Target, a bacterial mannose-6-phosphate isomerase-like protein of the cupin superfamily: MRHQRLRFGRGFRVLFEHRRVQAAQMVLAPGASEGGEGNRHRGADQWLYVVSGNGVAIVAGRRQRLAPGSLLLVERGEEHEIRNTGRTPLRTVNFYAPPAYTGAGKERPAGRPR

Starting binder, an antibody Fv: VH: QVQLQESGPGLVKPSETLSLTCTVSGFLDKFDWDHWVRQAPGKGLEWLGVILNLKIADYNTPFTSRLTISVDTSKNQFSLKLSSVTAADTAVYYCAREAPFFKVHWGQGTLVTVSS VL: EIVLTQSPDFQSVTPKEKVTITCRASQSVGKSLHWYQQKPDQSPKLLIKHASTLVSGIPSRFSGSGSGTDFTLTINSLEAEDAATYYCQQIEETPRTFGQGTKLEIK

This is the structural model for those sequences.
């Protein structure tokens, strides 16, 4: 069993990696955004769950409002951006399948999907 | 193609309110963020504030008591009001639109001089 | 507030030289750092976004690098039209802030 109580400090932080899944948190301050042009996980799907806060996801040209309880799947190869449009931090938990980041938070090179 | 144009008086008297409007070609989109930035003559760029989601304004700290950013969606305009101006508020004022993926468009800028 | 400090404030350069401009943030901004070029009497022009992504239509002699607190704009073979003032901007949080600017002049 592995356990970690998340404190949701600002920014992106890799949490756990086990087999073919990597967990990370992402916390955006008001008026901040993550991702953008060319931002895509060519070898990994991303599951994003909103714990608190409000925002907007732009995925492959489609726009989706985010609120607490939102669950978003960004499929591999989809260009995306997450924006905090609210007045409080946007706190999310993310799962990448397969793992997409090193422990230091750098994106790994894209590989062929398995 | 998005185009932005600032408009308003080029001369404002000290202690009065500086009022500018940015007109956007097309429509105001709630997924875009709309900013005001200024530049005093011979100085650097200074971010003044933004309106998020056509609703939530956030201002640079020195301006929180004097600055209002507002939206008129029926006219495709967003506006800046800066109260109690002094000579230090003389600057070129830019509006800018930030679409997703940091696709940013700037107006051409308008000089506002604060003088008696 | 995140303070951005550029270096140098001013540089006089000859054509075809490599030019390096640095921007240091007072706290981490991840990759949320952009570079602008501004010529006299013109609006700022975006060159590099998200630390290293070249904007479409910008010449490939421009490049950006860095993450966290230390960022670099590089012009690999300076041309006469590159005489301008360059600004870094962080968008990690509000208030968004600009560096103080770096003025390049051509000899």

The site on the target takes in strand residues G31 to S33, V56, I58, R63, R65, H80, E81, R83 and N84, along with loop residues R10, A29, P30, G35 to E37, E79 and T85 to R87. Binder residues are marked HC (heavy chain) or LC (light chain), and unmarked residues belong to the target. Numbering runs sequentially along each chain and follows no antibody scheme.

All structures and effects described here are predictions from a structural model, plausible but not checked by experiment. Each variant adds one mutation to the reference, meaning the best design so far, and is compared with it. The first reference is the starting binder, which the model cannot place on the target with confidence.

LC I91→S replaces a branched, hydrophobic side chain in CDR-L3 with a small polar one. The isoleucine has no contacts that can be assigned, since the starting pose is uncertain. Predicted affinity shows a large improvement, and the variant becomes the reference. The binder now takes a defined position, with LC S91 just grazing G31 and A32. So light a contact suggests that the benefit lies in removing bulk more than in any bond the serine makes.

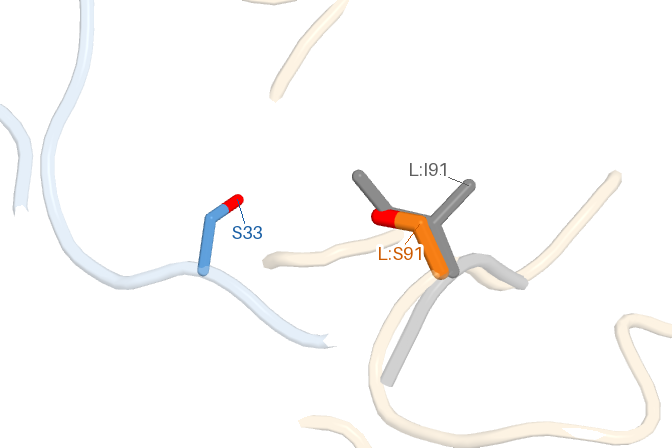
LC I91→S near target S33, with the old side chain in gray, the new one in orange and the target in blue. In every panel, a dashed line is a polar contact in that particular model; only those that persist from model to model count as bonds in the text.

LC R96→D reverses the charge of a CDR-L3 arginine that hydrogen-bonds to the backbone of G31. The mutation greatly weakens predicted binding, and the reference stands. The variant has no reliable placement on the target. Arginine can donate a hydrogen bond to a backbone carbonyl from some distance, and the short, negative aspartate probably has neither the reach nor the chemistry to replace it.

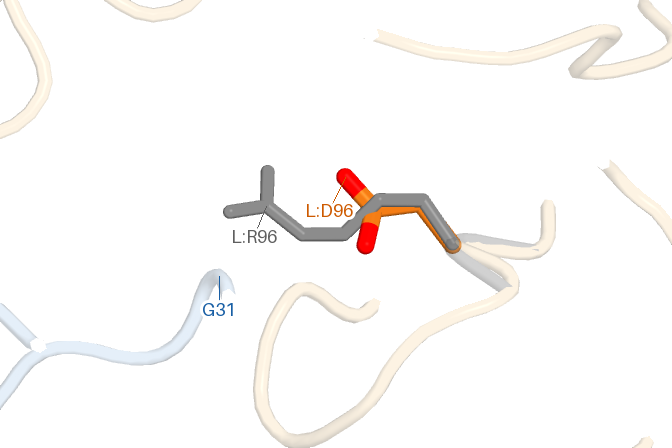
LC R96→D with target G31, the variant laid onto the reference pose.

HC F101→H alters a CDR-H3 residue that lies against G36, E37, I58, E79, H80 and E81, and whose backbone hydrogen-bonds to E81. The variant is predicted to engage the target far less strongly than the reference and is dropped. The model no longer settles on a pose. Histidine is smaller and more polar than phenylalanine, so it likely fills this patch poorly.

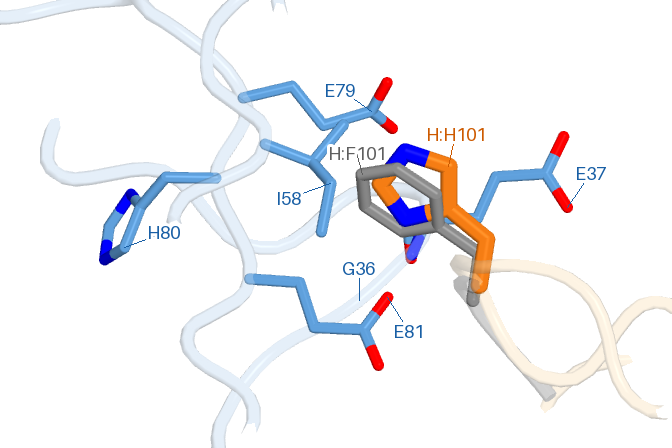
HC F101→H among target G36, E37, I58, E79, H80 and E81.

LC T94→L puts a larger, nonpolar side chain at a CDR-L3 position where threonine only brushes P30 and G31. In the model this helps binding, and the variant becomes the reference. LC L94 packs against both residues, and HC N53 picks up a contact with T85. A proline ring and an adjoining glycine offer a surface suited to hydrophobic contact, which leucine probably reaches better than threonine does.

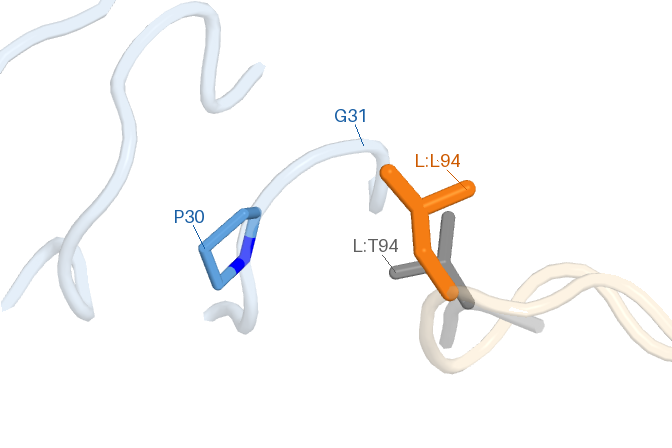
LC T94→L beside target P30 and G31.

LC K49→N changes a framework lysine that forms a salt bridge with E37. Predicted affinity falls as a result, so the lysine stays. Asparagine, shorter and uncharged, makes only marginal contact with E37. Loss of the charge pair is the likely cause, a reminder that residues outside the CDRs can contribute to an interface.

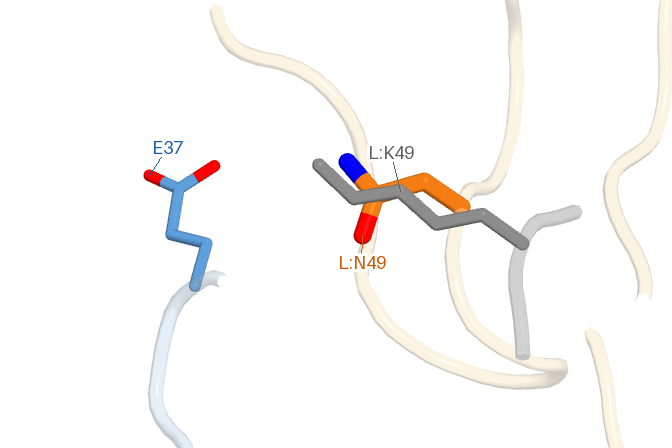
LC K49→N beside target E37.

LC S32→Q lengthens a CDR-L1 side chain that lightly touches S33. Predicted affinity shows no real departure from the reference, and the mutation is not carried forward. The glutamine hydrogen-bonds to the backbone of S33, and LC K49 gains packing against E37. The new bond may only repay the cost of ordering a flexible side chain and taking it out of water.

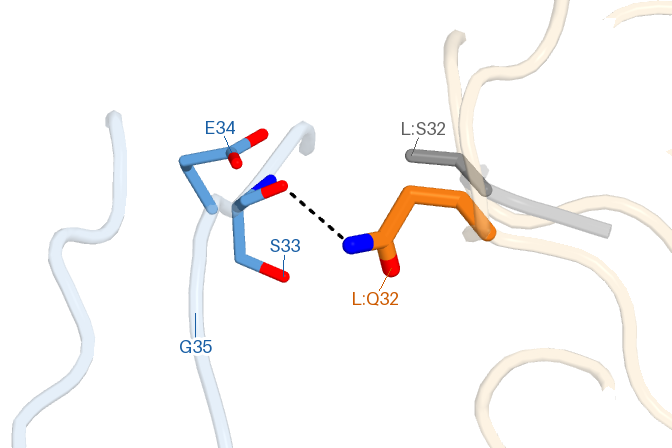
LC S32→Q with target S33, E34 and G35.

HC F101→R puts a long, positive side chain in place of the ring that rests on G36, E37, I58 and E79 to E81. This sharply weakens modelled binding, and the phenylalanine is retained. No dependable pose emerges. Three nearby glutamates might seem to invite arginine, but the result suggests that this patch rewards a flat, nonpolar surface more than an opposite charge.

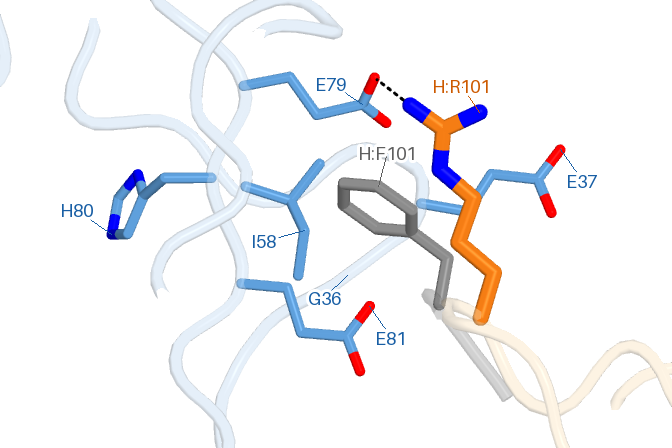
HC F101→R among target G36, E37, I58, E79, H80 and E81.

LC R96→H swaps the arginine bonded to the G31 backbone for a shorter residue that can also donate a hydrogen bond. The variant is expected to engage the target much less strongly than the reference and is set aside. LC H96 still bonds to the G31 backbone, so the contacts do not explain the drop. Taken with the aspartate variant, it suggests that the length or charge of arginine matters beyond that bond.

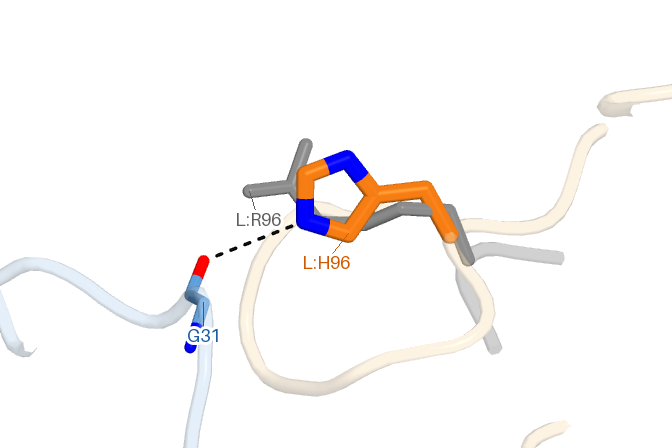
LC R96→H beside target G31.

LC S28→Q extends a CDR-L1 serine that has no consistent contact with the target. In the model it neither helps nor hurts binding, and the reference keeps its serine. The glutamine reaches just far enough to graze R10. Such a glancing contact between two flexible side chains is probably worth too little to register.

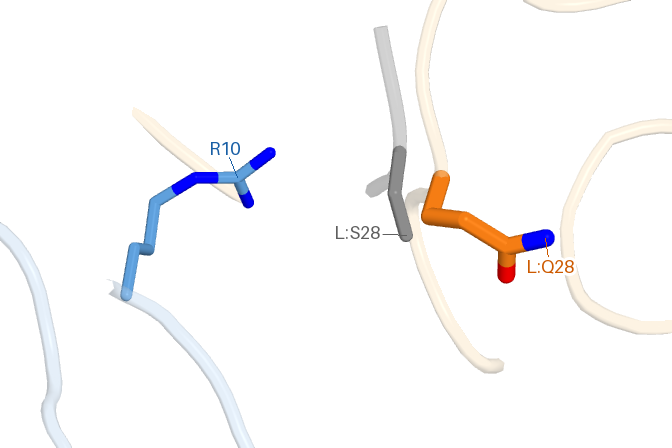
LC S28→Q beside target R10.

HC F101→H is now made on the reference carrying LC L94, where the phenylalanine has the same packing from G36 and E37 across to I58 and E79 to E81. A great deal of predicted affinity is lost as a result, and the mutation is not kept. Once again the binder cannot be placed with confidence. Better packing by CDR-L3 apparently does not make up for a more polar ring in CDR-H3.

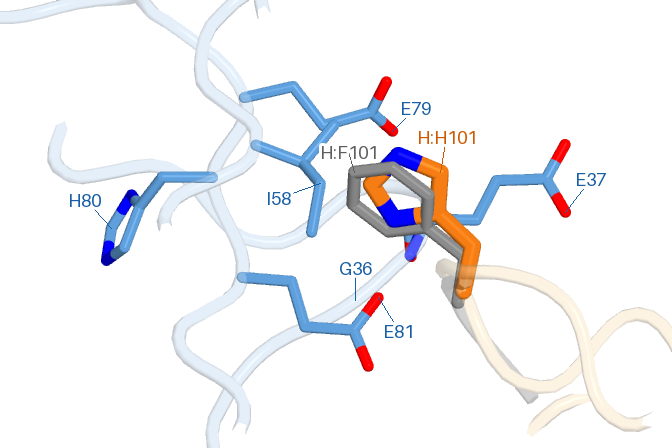
HC F101→H among target G36, E37, I58, E79, H80 and E81.

HC F31→D exchanges a CDR-H1 ring that rests against V56 and R63 for a short, acidic side chain. Predicted affinity improves, and this variant takes over as the reference. HC D31 forms a salt bridge with R63 and a backbone hydrogen bond to R83. Other contacts shift as well. HC D29 gives up its own salt bridge with R63, HC E98 loses its backbone bond to R83, the positive HC K30 comes close to R63, and LC Q27 gains a hydrogen bond to R10. This part of the target is rich in arginine, so a carboxylate likely suits it better than an uncharged ring.

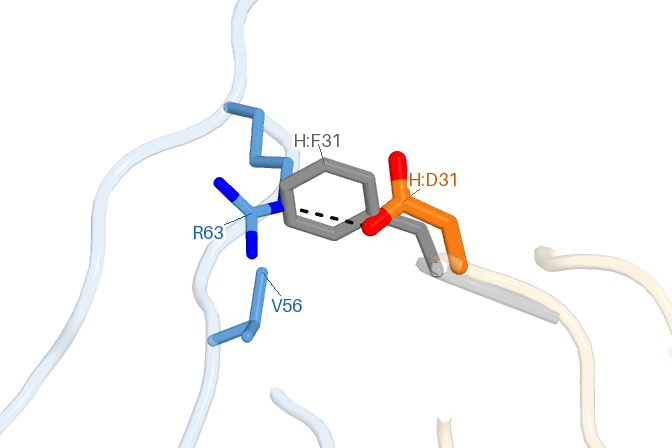
HC F31→D beside target V56 and R63.

HC D31→R reverses the charge of the aspartate that pairs with R63 and bonds through its backbone to R83. The mutation weakens predicted binding, so the aspartate remains. HC R31 keeps the backbone bond and lies against R63, but the salt bridge is gone and two positive groups are now neighbors. Both phenylalanine and arginine can pack here, and both trail aspartate, which points to negative charge as the useful property.

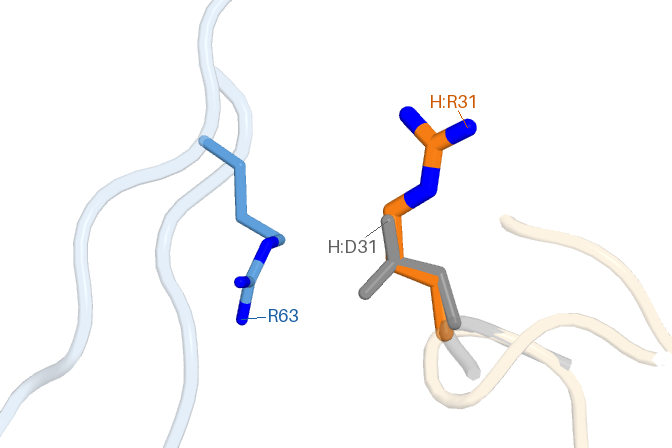
HC D31→R beside target R63.

LC L94→Y places an aromatic ring with a hydroxyl where leucine covers P30 and G31. In the model the variant engages the target far less strongly than the reference, and leucine is kept. Its position on the target becomes uncertain, leaving no new contacts to examine. With threonine also behind leucine, the likely requirement is a nonpolar side chain of moderate size, and tyrosine may be too long and rigid for the space.

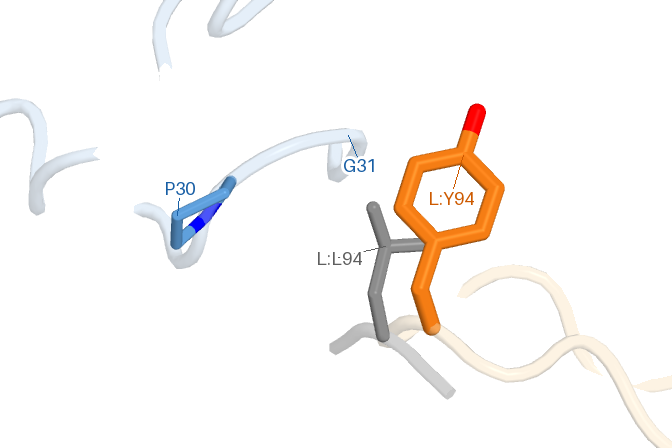
LC L94→Y beside target P30 and G31.

HC P100→Y replaces a CDR-H3 proline that sits against I58 and R83. The mutation hurts computed binding and goes no further. Tyrosine retains the contact with I58 but leans on R63 instead of R83. Meanwhile HC D29 regains its salt bridge with R63, and the backbones of HC E98 and HC A99 hydrogen-bond to R83. Given those gains, the contacts alone do not account for the decline. Proline may fit R83 more closely, or its rigidity may hold the loop in shape for the adjacent HC F101.

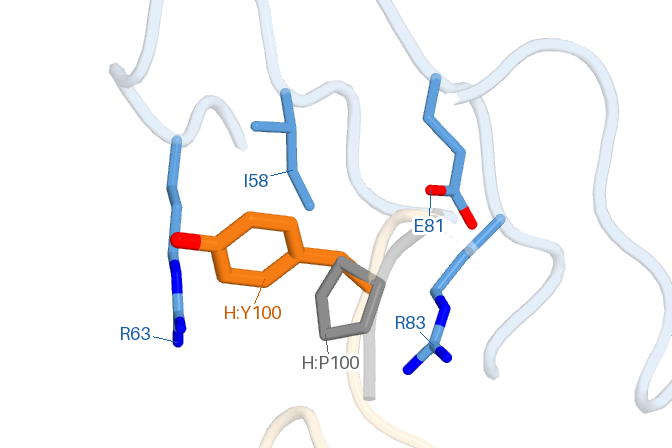
HC P100→Y among target I58, R63, E81 and R83.

LC S91→I returns the starting isoleucine to the position where serine skims G31 and A32. As a result predicted affinity drops steeply, and the serine stays. The isoleucine touches the same two residues just as lightly. Elsewhere HC E98 gains a salt bridge with R83, HC K30 is no longer close to R63, and LC Q27 loses its bond to R10. None of this readily explains so large a loss. The bulkier side chain may disturb the binder's own packing around CDR-L3, which would fit the large gain from the opposite mutation.

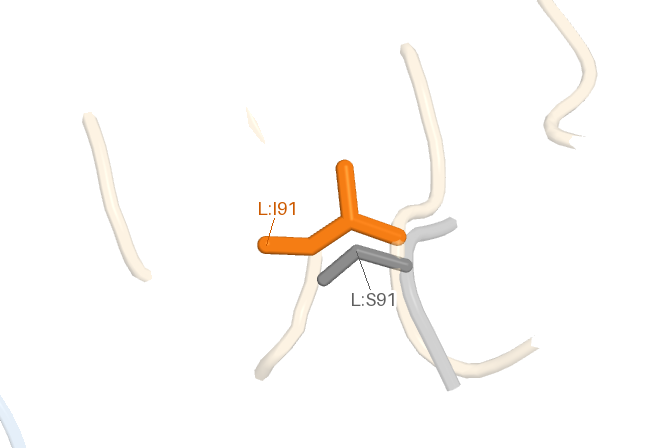
LC S91→I, with no target residue near enough to be drawn.

HC A99→G removes the methyl group of a CDR-H3 alanine in faint contact with R83. Expected affinity is about level with the reference, which is left unchanged. Glycine makes the same faint contact. The methyl group seems to contribute little, and any extra freedom in the backbone carries no evident cost.

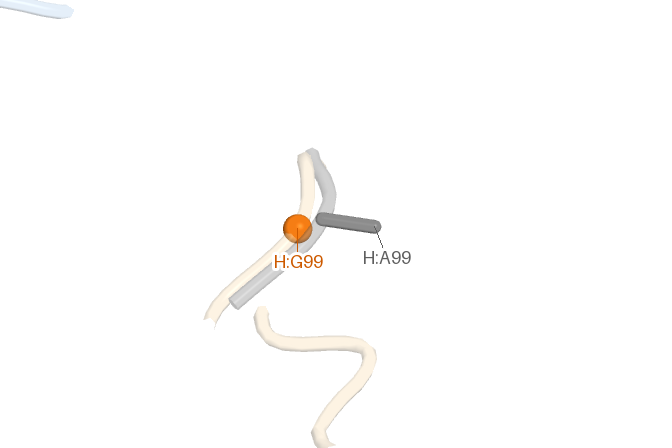
HC A99→G, with no target residue close enough to appear.

HC K30→G removes a positive CDR-H1 side chain that lies near the equally positive R63. The mutation leaves predicted binding essentially as it is and is not adopted. Glycine has no persistent contact with the target. Separating like charges might be expected to help, but the repulsion may be weak for a mobile lysine, or any relief may be offset by a looser loop.

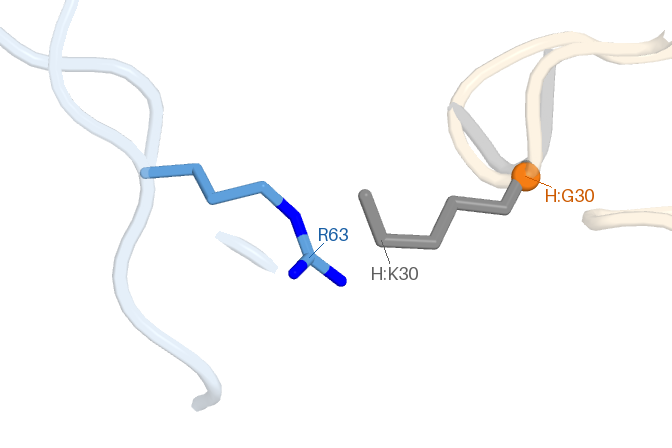
HC K30→G beside target R63.

HC W33→F reduces the size of a CDR-H1 aromatic that lies on G31, A32 and R83. The variant is predicted to engage the target more strongly than the reference and replaces it. HC F33 stays against G31 and R83 and trades A32 for T85. HC D31 adds packing on V56 and a salt bridge with R65, while HC D29 pairs with R63 again. HC K30 moves away from R63, and the contacts of HC N53 with T85 and LC Q27 with R10 are lost. The smaller ring probably lets CDR-H1 settle so that both aspartates meet the target's arginines.

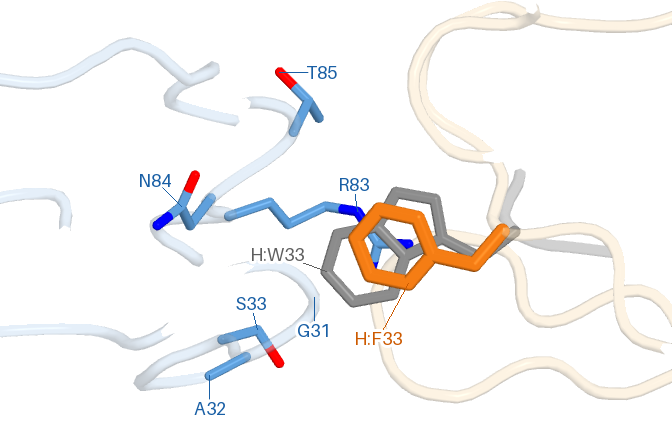
HC W33→F among target G31, A32, S33, R83, N84 and T85.

This last reference is the best design overall. It carries LC I91→S, LC T94→L, HC F31→D and HC W33→F, has a confidently modelled interface, and is predicted to bind far better than the starting binder.

Final binder: VH: QVQLQESGPGLVKPSETLSLTCTVSGFLDKDDFDHWVRQAPGKGLEWLGVILNLKIADYNTPFTSRLTISVDTSKNQFSLKLSSVTAADTAVYYCAREAPFFKVHWGQGTLVTVSS VL: EIVLTQSPDFQSVTPKEKVTITCRASQSVGKSLHWYQQKPDQSPKLLIKHASTLVSGIPSRFSGSGSGTDFTLTINSLEAEDAATYYCQQSEELPRTFGQGTKLEIK

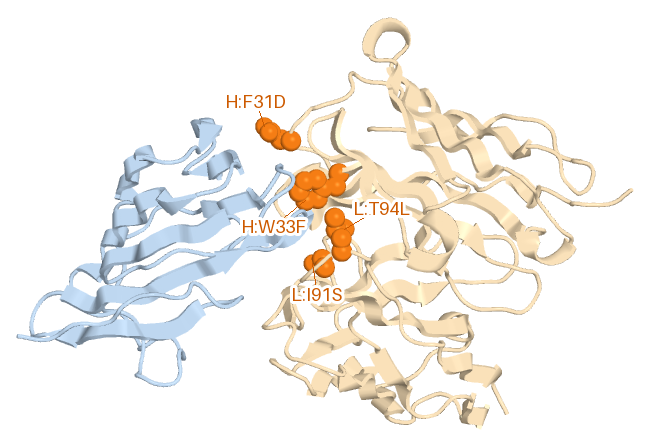
The whole final complex, with the target in pale blue, the binder in pale orange and the side chains that differ from the start as orange spheres.

Against this target the predictions favor closely fitted nonpolar side chains backed by a few charge pairs. In CDR-H3 they favor phenylalanine at HC 101, on the patch formed by G36, E37, I58 and E79 to E81, and proline at HC 100, against I58 and R83. Around P30 and G31 they favor leucine at LC 94, arginine at LC 96 bonded to the target backbone, a small serine at LC 91, and phenylalanine over tryptophan at HC 33. The preferred charges are an aspartate at HC 31, facing R63 and R65, and a lysine at LC 49, facing E37. The final model also pairs HC D29 with R63 and LC E92 with R10, and packs HC L52 on P30 and G31 and HC I56 on G86 and R87, though no variant tests these positions.

The predictions weigh most heavily against histidine or arginine at HC 101, aspartate or histidine at LC 96, and added bulk at LC 91 or beyond leucine at LC 94. They also disfavor a positive charge at HC 31, tyrosine at HC 100 and asparagine at LC 49. Glutamine at LC 28 or LC 32 and glycine at HC 30 or HC 99 make little predicted difference, even where they add a hydrogen bond or remove a like charge.